Client: My target is a DUF2845 domain-containing protein from Alteromonadaceae: MRFFGFLLFFISISALATDTTRVRNVKCKGGWVTEGTSKLEVISYCGQPKFSDITSGANMVKNEDLLFVIKRKDYIISFSGGKVTHIGMIK

The starting nanobody, numbered sequentially, is: QVQLVESGGGLVQAGGSLRLSCAASGSVSSDDNMGWYRQAPGKQRELVAAIDGEQDAYYADSVKGRFTLSRDNAKNTVYLQMNSLKPEDTAVYYCNVESSEEYWGQGTQVTVSS

Predicted complex (target, then binder):
């Protein structure tokens, strides 16, 4: 009878996997994105996101993270209730 | 490794004009955005205007038609021309560069008296 005590140490992967630098504005072909820009405007200005993830937990407020490629850089643009709350540049 | 030096703030009467300058030392590329934010006492810092290396500029609604932002890429310098100033424009104005990191100036006071 072999027991593996799994002493798996969780290195916090979230800090490594989603490391971003906050930026407060980004220029897309169709326009500028800043805090408070609507999701429809962001898609209109920047095109379709490469990836989306719903991050909402409770309170019926939809939270989303959308991945955009803008000028060969990857950005995570975060939304709450359909408005930009955060912009992170990956790498 | 970008240092920002602001100038041009001061006291002006309502309806008057000021021109702010911000010179960046260090590496600023045409892909980096330069601009101005402002913060009035008791308020959050807000975006005023931003410009890319191709002279495409954004203006907050509160300043459209009164403020003009321009960029001299050879000098890595931006200029904010502020016309028709109102008391509501009173704030500390901060130069900003958005690149692989954010860079901020020390701020310059703009005071508009009625």
């Amino acid at each position: 009878m072999r027991f593996f005590g799994f002493l798996l140490f969780f290195i916090s992967i979230s800090a490594l996997a989603t490391d971003t630098t906050r930026v407060r504005n980004v220029k897309c072909k169709g326009g500028w994105v800043t805090e408070g820009t609507s999701k429809l405007e962001v898609i209109s200005y920047c095109g379709q996101p490469k990836f989306s993830d719903i991050t909402s937990g409770a309170n019926m407020v939809k939270n989303e993270d959308l991945l955009f490629v803008i000028k060969r850089k990857d950005y995570i643009i975060s939304f709450s209730g359909g408005k930009v709350t955060h912009i992170g540049m990956i790498k | 490794q970008v240092q920002l030096v602001e100038s041009g703030g001061g006291l002006v009467q309502a309806g008057g004009s000021l021109r702010l300058s911000c010179a960046a030392s260090g590496s600023v590329s045409s892909d980096d955005n330069m601009g101005w934010y402002r913060q009035a006492p008791g308020k959050q810092r807000e975006l005023v205007a931003a410009i890319d290396g191709e002279q495409d500029a954004y203006y907050a609604d509160s300043v459209k038609g009164r403020f003009t932002l321009s960029r001299d890429n050879a000098k890595n310098t931006v200029y904010l021309q502020m016309n028709s100033l109102k008391p509501e424009d009173t704030a500390v104005y901060y130069c900003n560069v958005e690149s692989s990191e954010e860079y901020w100036g020390q701020g310059t006071q703009v005071t508009v008296s009625s």

Consultant: All structures and binding outcomes here are predictions, untested by experiment.

Client: What happens with A to H at position 50, I to L at position 51 and D to K at position 52?

Consultant: Predicted affinity decreases sharply, and no reliable pose emerges. In CDR2, A50 and D52 originally lie against target W32, and D52 pairs with target K27. Lysine would probably turn that attraction into repulsion.

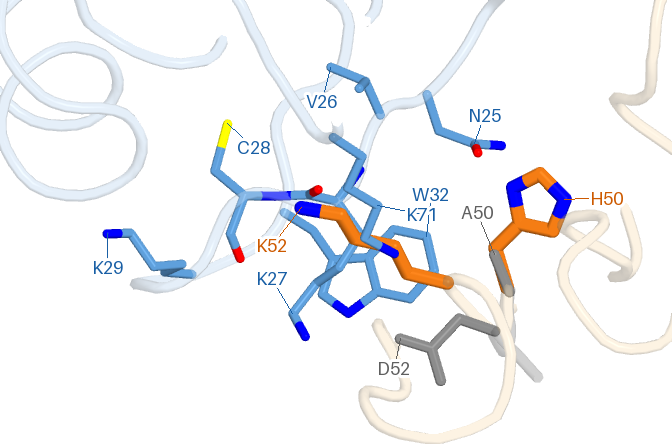
Positions 52 (D to K) and 50 (A to H) on the earlier pose near K27 and W32, with old side chains gray, new ones orange and target residues blue. Only one of the repeated predictions is pictured each time, with dashes for its possible hydrogen bonds; only those that persist from model to model count as bonds in the text.

Client: And D to Q at position 31, D to E at position 52 and E to S at position 102?

Consultant: Predicted binding is greatly reduced, with no dependable pose. Glutamate keeps the charge at 52 but may be too long, while serine cannot reproduce E102's salt bridge to target R24.

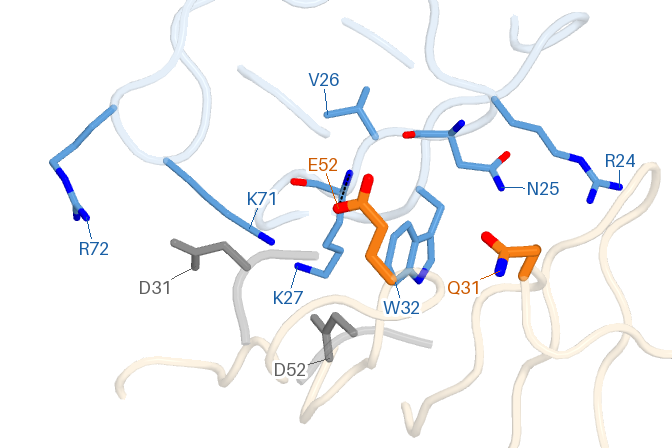
Positions 52 (D to E) and 31 (D to Q) near target K27, W32 and K71.

Client: What about D to S at position 56, E to Q at position 98 and E to Q at position 102?

Consultant: Predicted affinity increases, making this mutant the reference. Salt bridges to target K27 and R24 go, but S56 hydrogen-bonds to target W32. In CDR3, Q98 and Q102 hydrogen-bond to the target backbone at N25 and R22, respectively, and both touch V23. Unlike glutamate, glutamine can donate hydrogen bonds, which may suit exposed backbone. Binder D32 also gains a salt bridge to target K73.

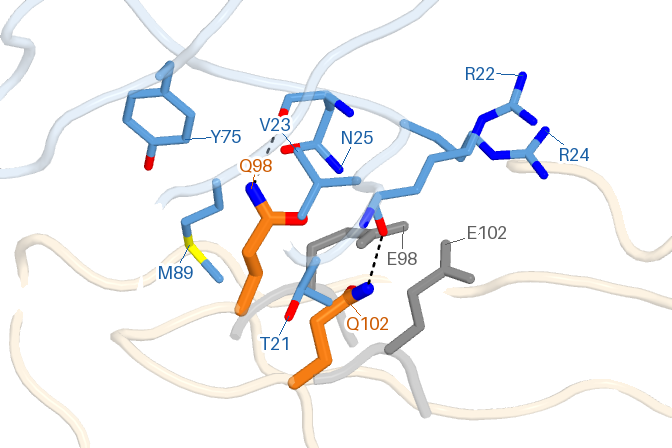
E to Q at positions 98 and 102, beside target R22, V23 and N25.

Client: Next, A to G at position 57, Y to M at position 58 and S to R at position 99?

Consultant: Predicted binding is much reduced, and placement becomes uncertain. Methionine lacks the ring that Y58 rests on target W32 and T34, and arginine may be repelled by target K73, which S99 hydrogen-bonds through backbone.

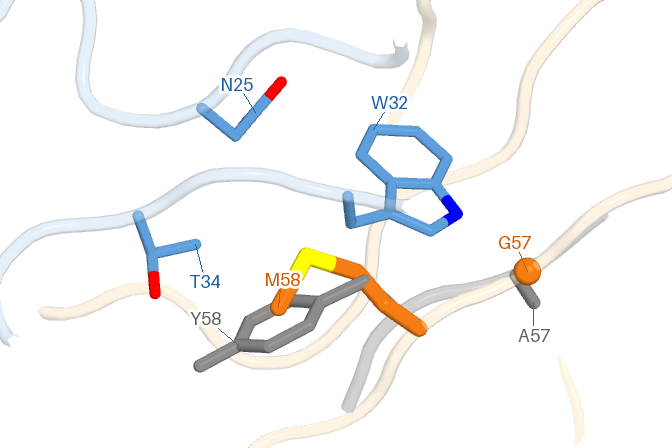
Positions 58 (Y to M) and 57 (A to G) near target W32 and T34.

Client: How about I to F at position 51, S to W at position 56 and A to L at position 57?

Consultant: Predicted affinity decreases steeply. The pose changes, and W56 only grazes target M60 and K62, whereas S56 bonds to W32. Three larger side chains may not fit the original site.

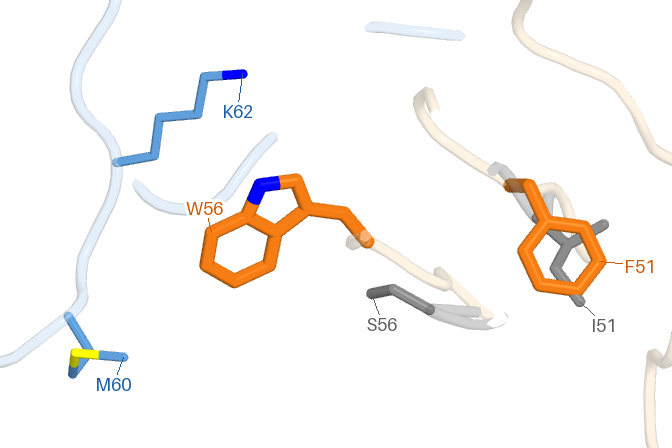
Positions 56 (S to W) and 51 (I to F), with the old binder overlaid on the new pose near target M60 and K62.

Client: And A to P at position 50, S to D at position 56 and A to P at position 57?

Consultant: Predicted binding is improved, so this becomes the reference. P50 keeps alanine's contact with target W32 and adds N25. D56 regains its salt bridge to target K27 and has a backbone hydrogen bond with W32. P57 still only brushes W32, though prolines may stiffen CDR2. No single mutation can take the credit.

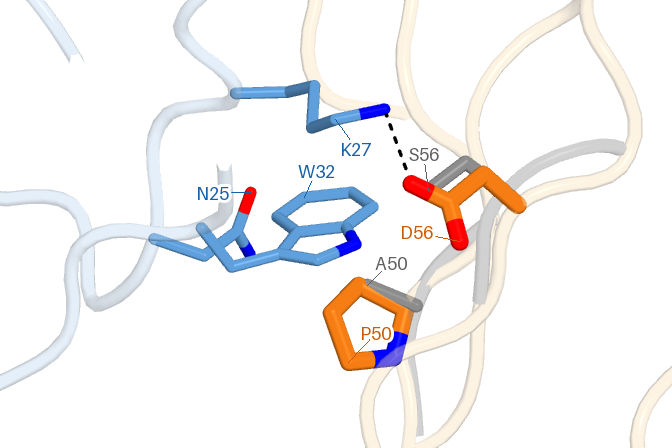
Positions 56 (S to D) and 50 (A to P) beside target N25, K27 and W32.

Client: What of P to A at position 50, Q to I at position 98 and S to Y at position 100?

Consultant: Predicted affinity decreases. A50 no longer reaches target N25. I98 touches target V23 and M89, but its nonpolar side chain cannot make glutamine's hydrogen bond to N25. Y100, like serine, barely meets the target.

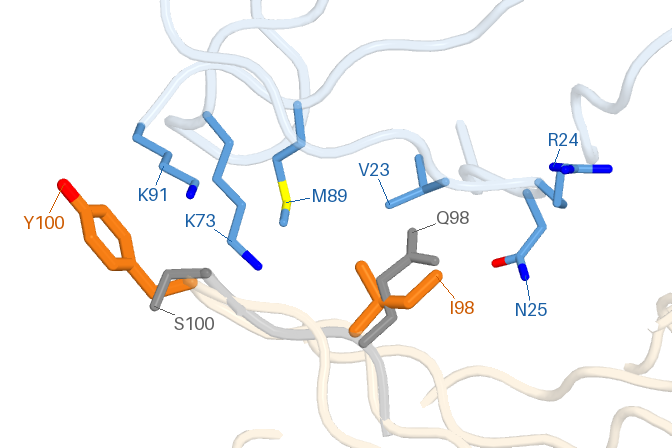
Positions 98 (Q to I) and 100 (S to Y) near target V23, N25 and M89.

Client: Suppose N to T at position 33, D to S at position 52 and Y to W at position 58?

Consultant: Predicted binding is strongly reduced, without a convincing pose. All three original residues touch target W32, and CDR1's N33 also hydrogen-bonds to target N25. The mutations plausibly disturb that cluster while removing a charge facing K27.

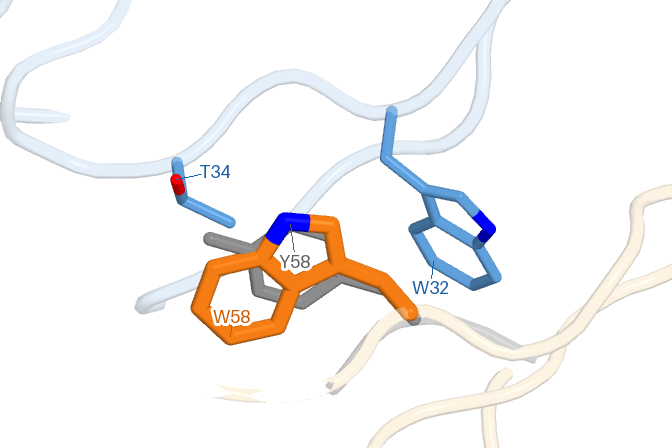
Y to W at position 58, overlaid on the earlier pose near target W32 and T34.

Client: Then P to A at position 50, S to Y at position 100 and Q to E at position 102?

Consultant: A large decrease in predicted affinity. E102 swaps glutamine's contacts with target R22 and V23 for a salt bridge to R24, and Y100 engages target T21 and K91. These gains apparently cannot offset the losses, including A50's contact with target N25 and D56's bond with W32.

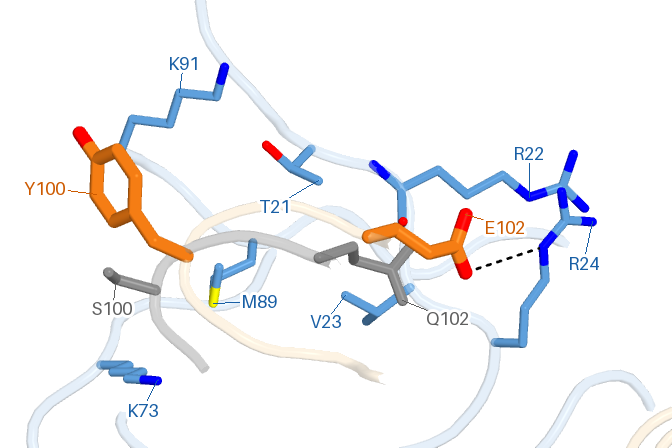
Positions 102 (Q to E) and 100 (S to Y) near target T21, R24 and K91.

Client: What about P to M at position 50, Y to L at position 58 and Q to G at position 102?

Consultant: Predicted binding is markedly reduced. L58 keeps tyrosine's target contacts and adds N25, but M50 and N33 lose theirs with that residue. G102, lacking a side chain, lets go of target R22 and V23.

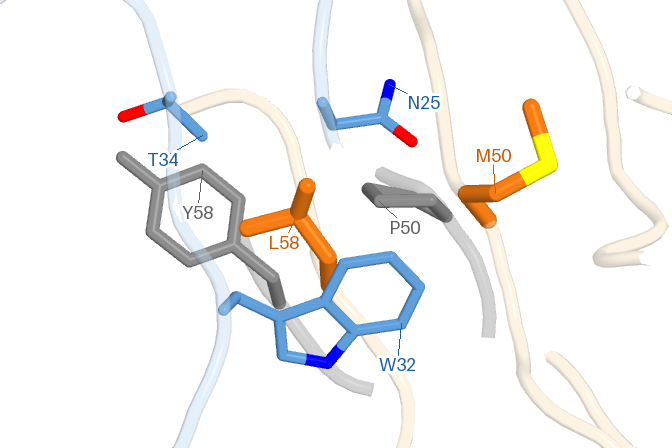
Positions 58 (Y to L) and 50 (P to M) beside target N25, W32 and T34.

Client: And N to W at position 33, D to A at position 56 and Q to E at position 102?

Consultant: Predicted affinity decreases greatly, leaving no credible pose. Tryptophan may crowd the spot where N33 meets target N25 and W32, and alanine cannot pair with target K27.

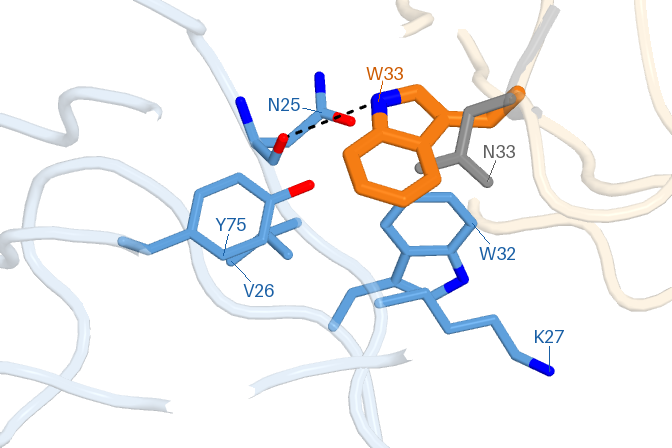
N to W at position 33, near target N25 and W32.

Client: How about D to S at position 31, Y to Q at position 58 and S to G at position 99?

Consultant: Predicted binding is heavily reduced, and the pose is unresolved. D31 and S99 are marginal contacts in the reference, so losing Y58's ring against target W32 is the likelier cause.

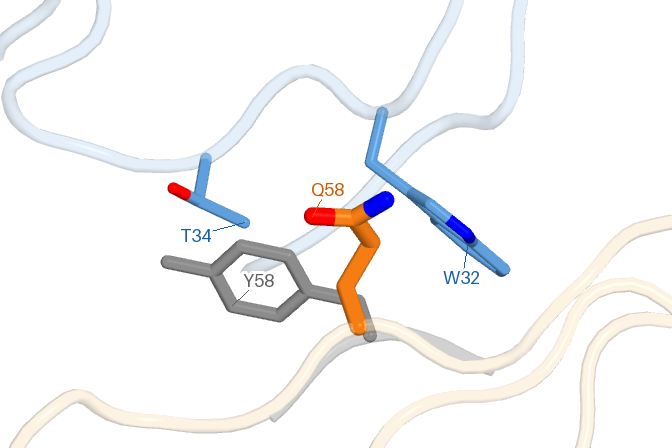
Y to Q at position 58, overlaid on the earlier pose beside target W32 and T34.

Client: Next, D to M at position 52, Y to I at position 58 and S to D at position 100?

Consultant: Predicted affinity decreases substantially, with no trustworthy pose. Methionine cannot form D52's salt bridge to target K27, and isoleucine may cover target W32 less well than a flat ring.

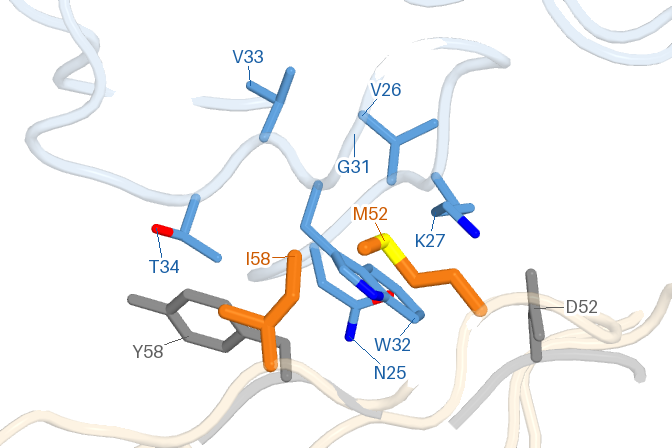
Positions 52 (D to M) and 58 (Y to I) on the earlier pose near target K27, W32 and T34.

Client: What of P to S at position 50, I to N at position 51 and P to A at position 57?

Consultant: Predicted binding is far reduced, and no clear pose remains. Only P50 makes much contact, with target N25 and W32, so a change in CDR2's shape may contribute.

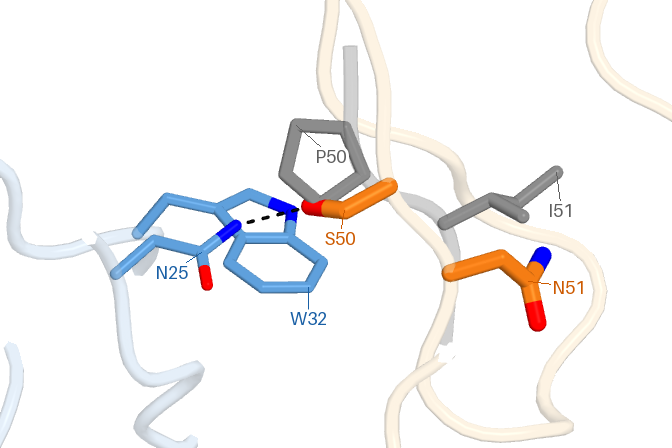
Positions 50 (P to S) and 51 (I to N) near target N25 and W32.

Client: And P to N at position 50, D to N at position 56 and E to K at position 101?

Consultant: Predicted affinity decreases sharply, without a settled pose. N50 puts a polar group against target W32, and N56 lacks the charge for target K27. E101 hardly touches the target, but lysine may be unwelcome near this basic surface.

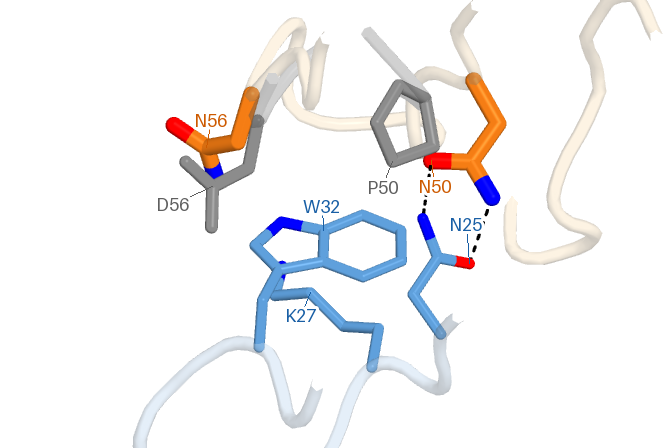
Positions 50 (P to N) and 56 (D to N) beside target N25, K27 and W32.

Client: Suppose P to A at position 50, S to D at position 100 and Q to F at position 102?

Consultant: Predicted binding is greatly reduced. D100 gains a salt bridge to target K73, and F102 still touches target V23. However, the bond to target R22 disappears, A50 misses N25, and D52 loses its packing on K27 and W32.

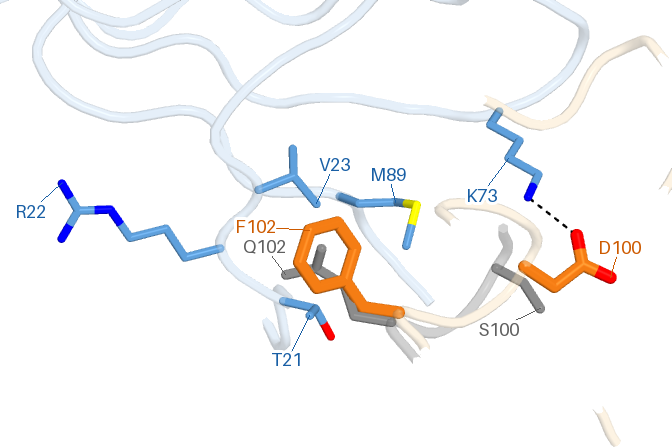
Positions 102 (Q to F) and 100 (S to D) near target R22, V23 and K73.

Client: What about D to E at position 32, P to T at position 50 and D to T at position 56?

Consultant: Predicted affinity decreases steeply, and placement is unreliable. E32 keeps the charge facing target K73 but lengthens the side chain. T56 cannot form a salt bridge with target K27, and branched T50 may fit W32 poorly.

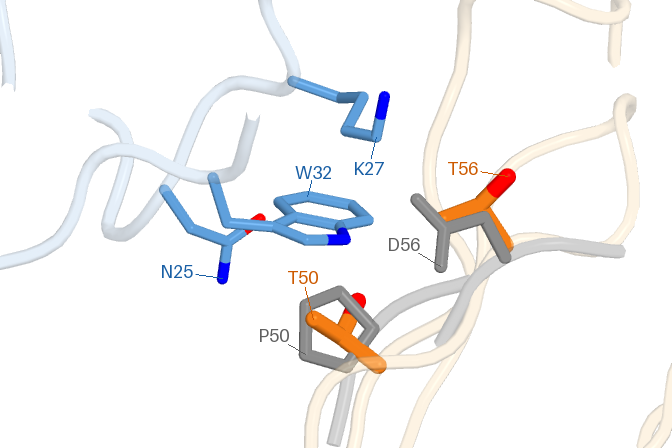
Positions 50 (P to T) and 56 (D to T) beside target N25, K27 and W32.

Client: Which design is best overall?

Consultant: The reference carrying P50, P57, Q98 and Q102, with D56 restored. Its predicted binding is greatly improved over the start, though the modelled interface is only moderately certain.

Its sequence is: QVQLVESGGGLVQAGGSLRLSCAASGSVSSDDNMGWYRQAPGKQRELVAPIDGEQDPYYADSVKGRFTLSRDNAKNTVYLQMNSLKPEDTAVYYCNVQSSEQYWGQGTQVTVSS

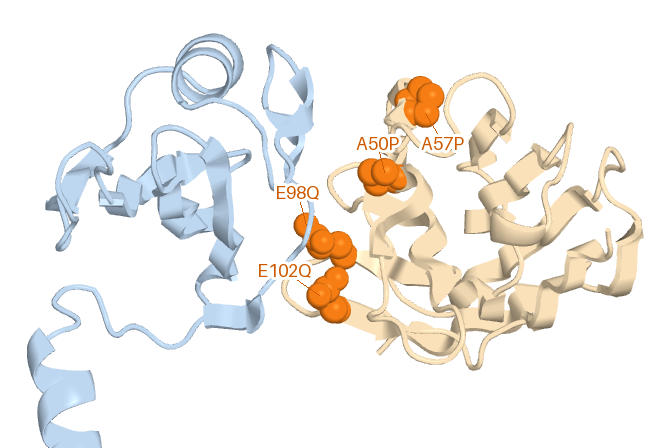
The final complex, target pale blue and binder pale orange, with side chains that differ from the start as orange spheres.

Client: So what does this target want?

Consultant: The predictions favor surrounding target W32 with a small polar N33, a compact P50 and an aromatic Y58, the first two also reaching target N25. They favor aspartates at 52 and 56 for target K27 and at 32 for target K73, although serine is tolerated at 56. Glutamines at 98 and 102 suit target V23 and the neighboring backbone, while framework Y37 and L47 rest on target R24.

They disfavor added positive charge, bulky CDR2 replacements, and trading the glutamines' hydrogen bonds for nonpolar contact or a salt bridge. Every mutant altering N33, D52 or Y58 has much lower predicted affinity, but mutations always come in threes, so each position's role remains an inference.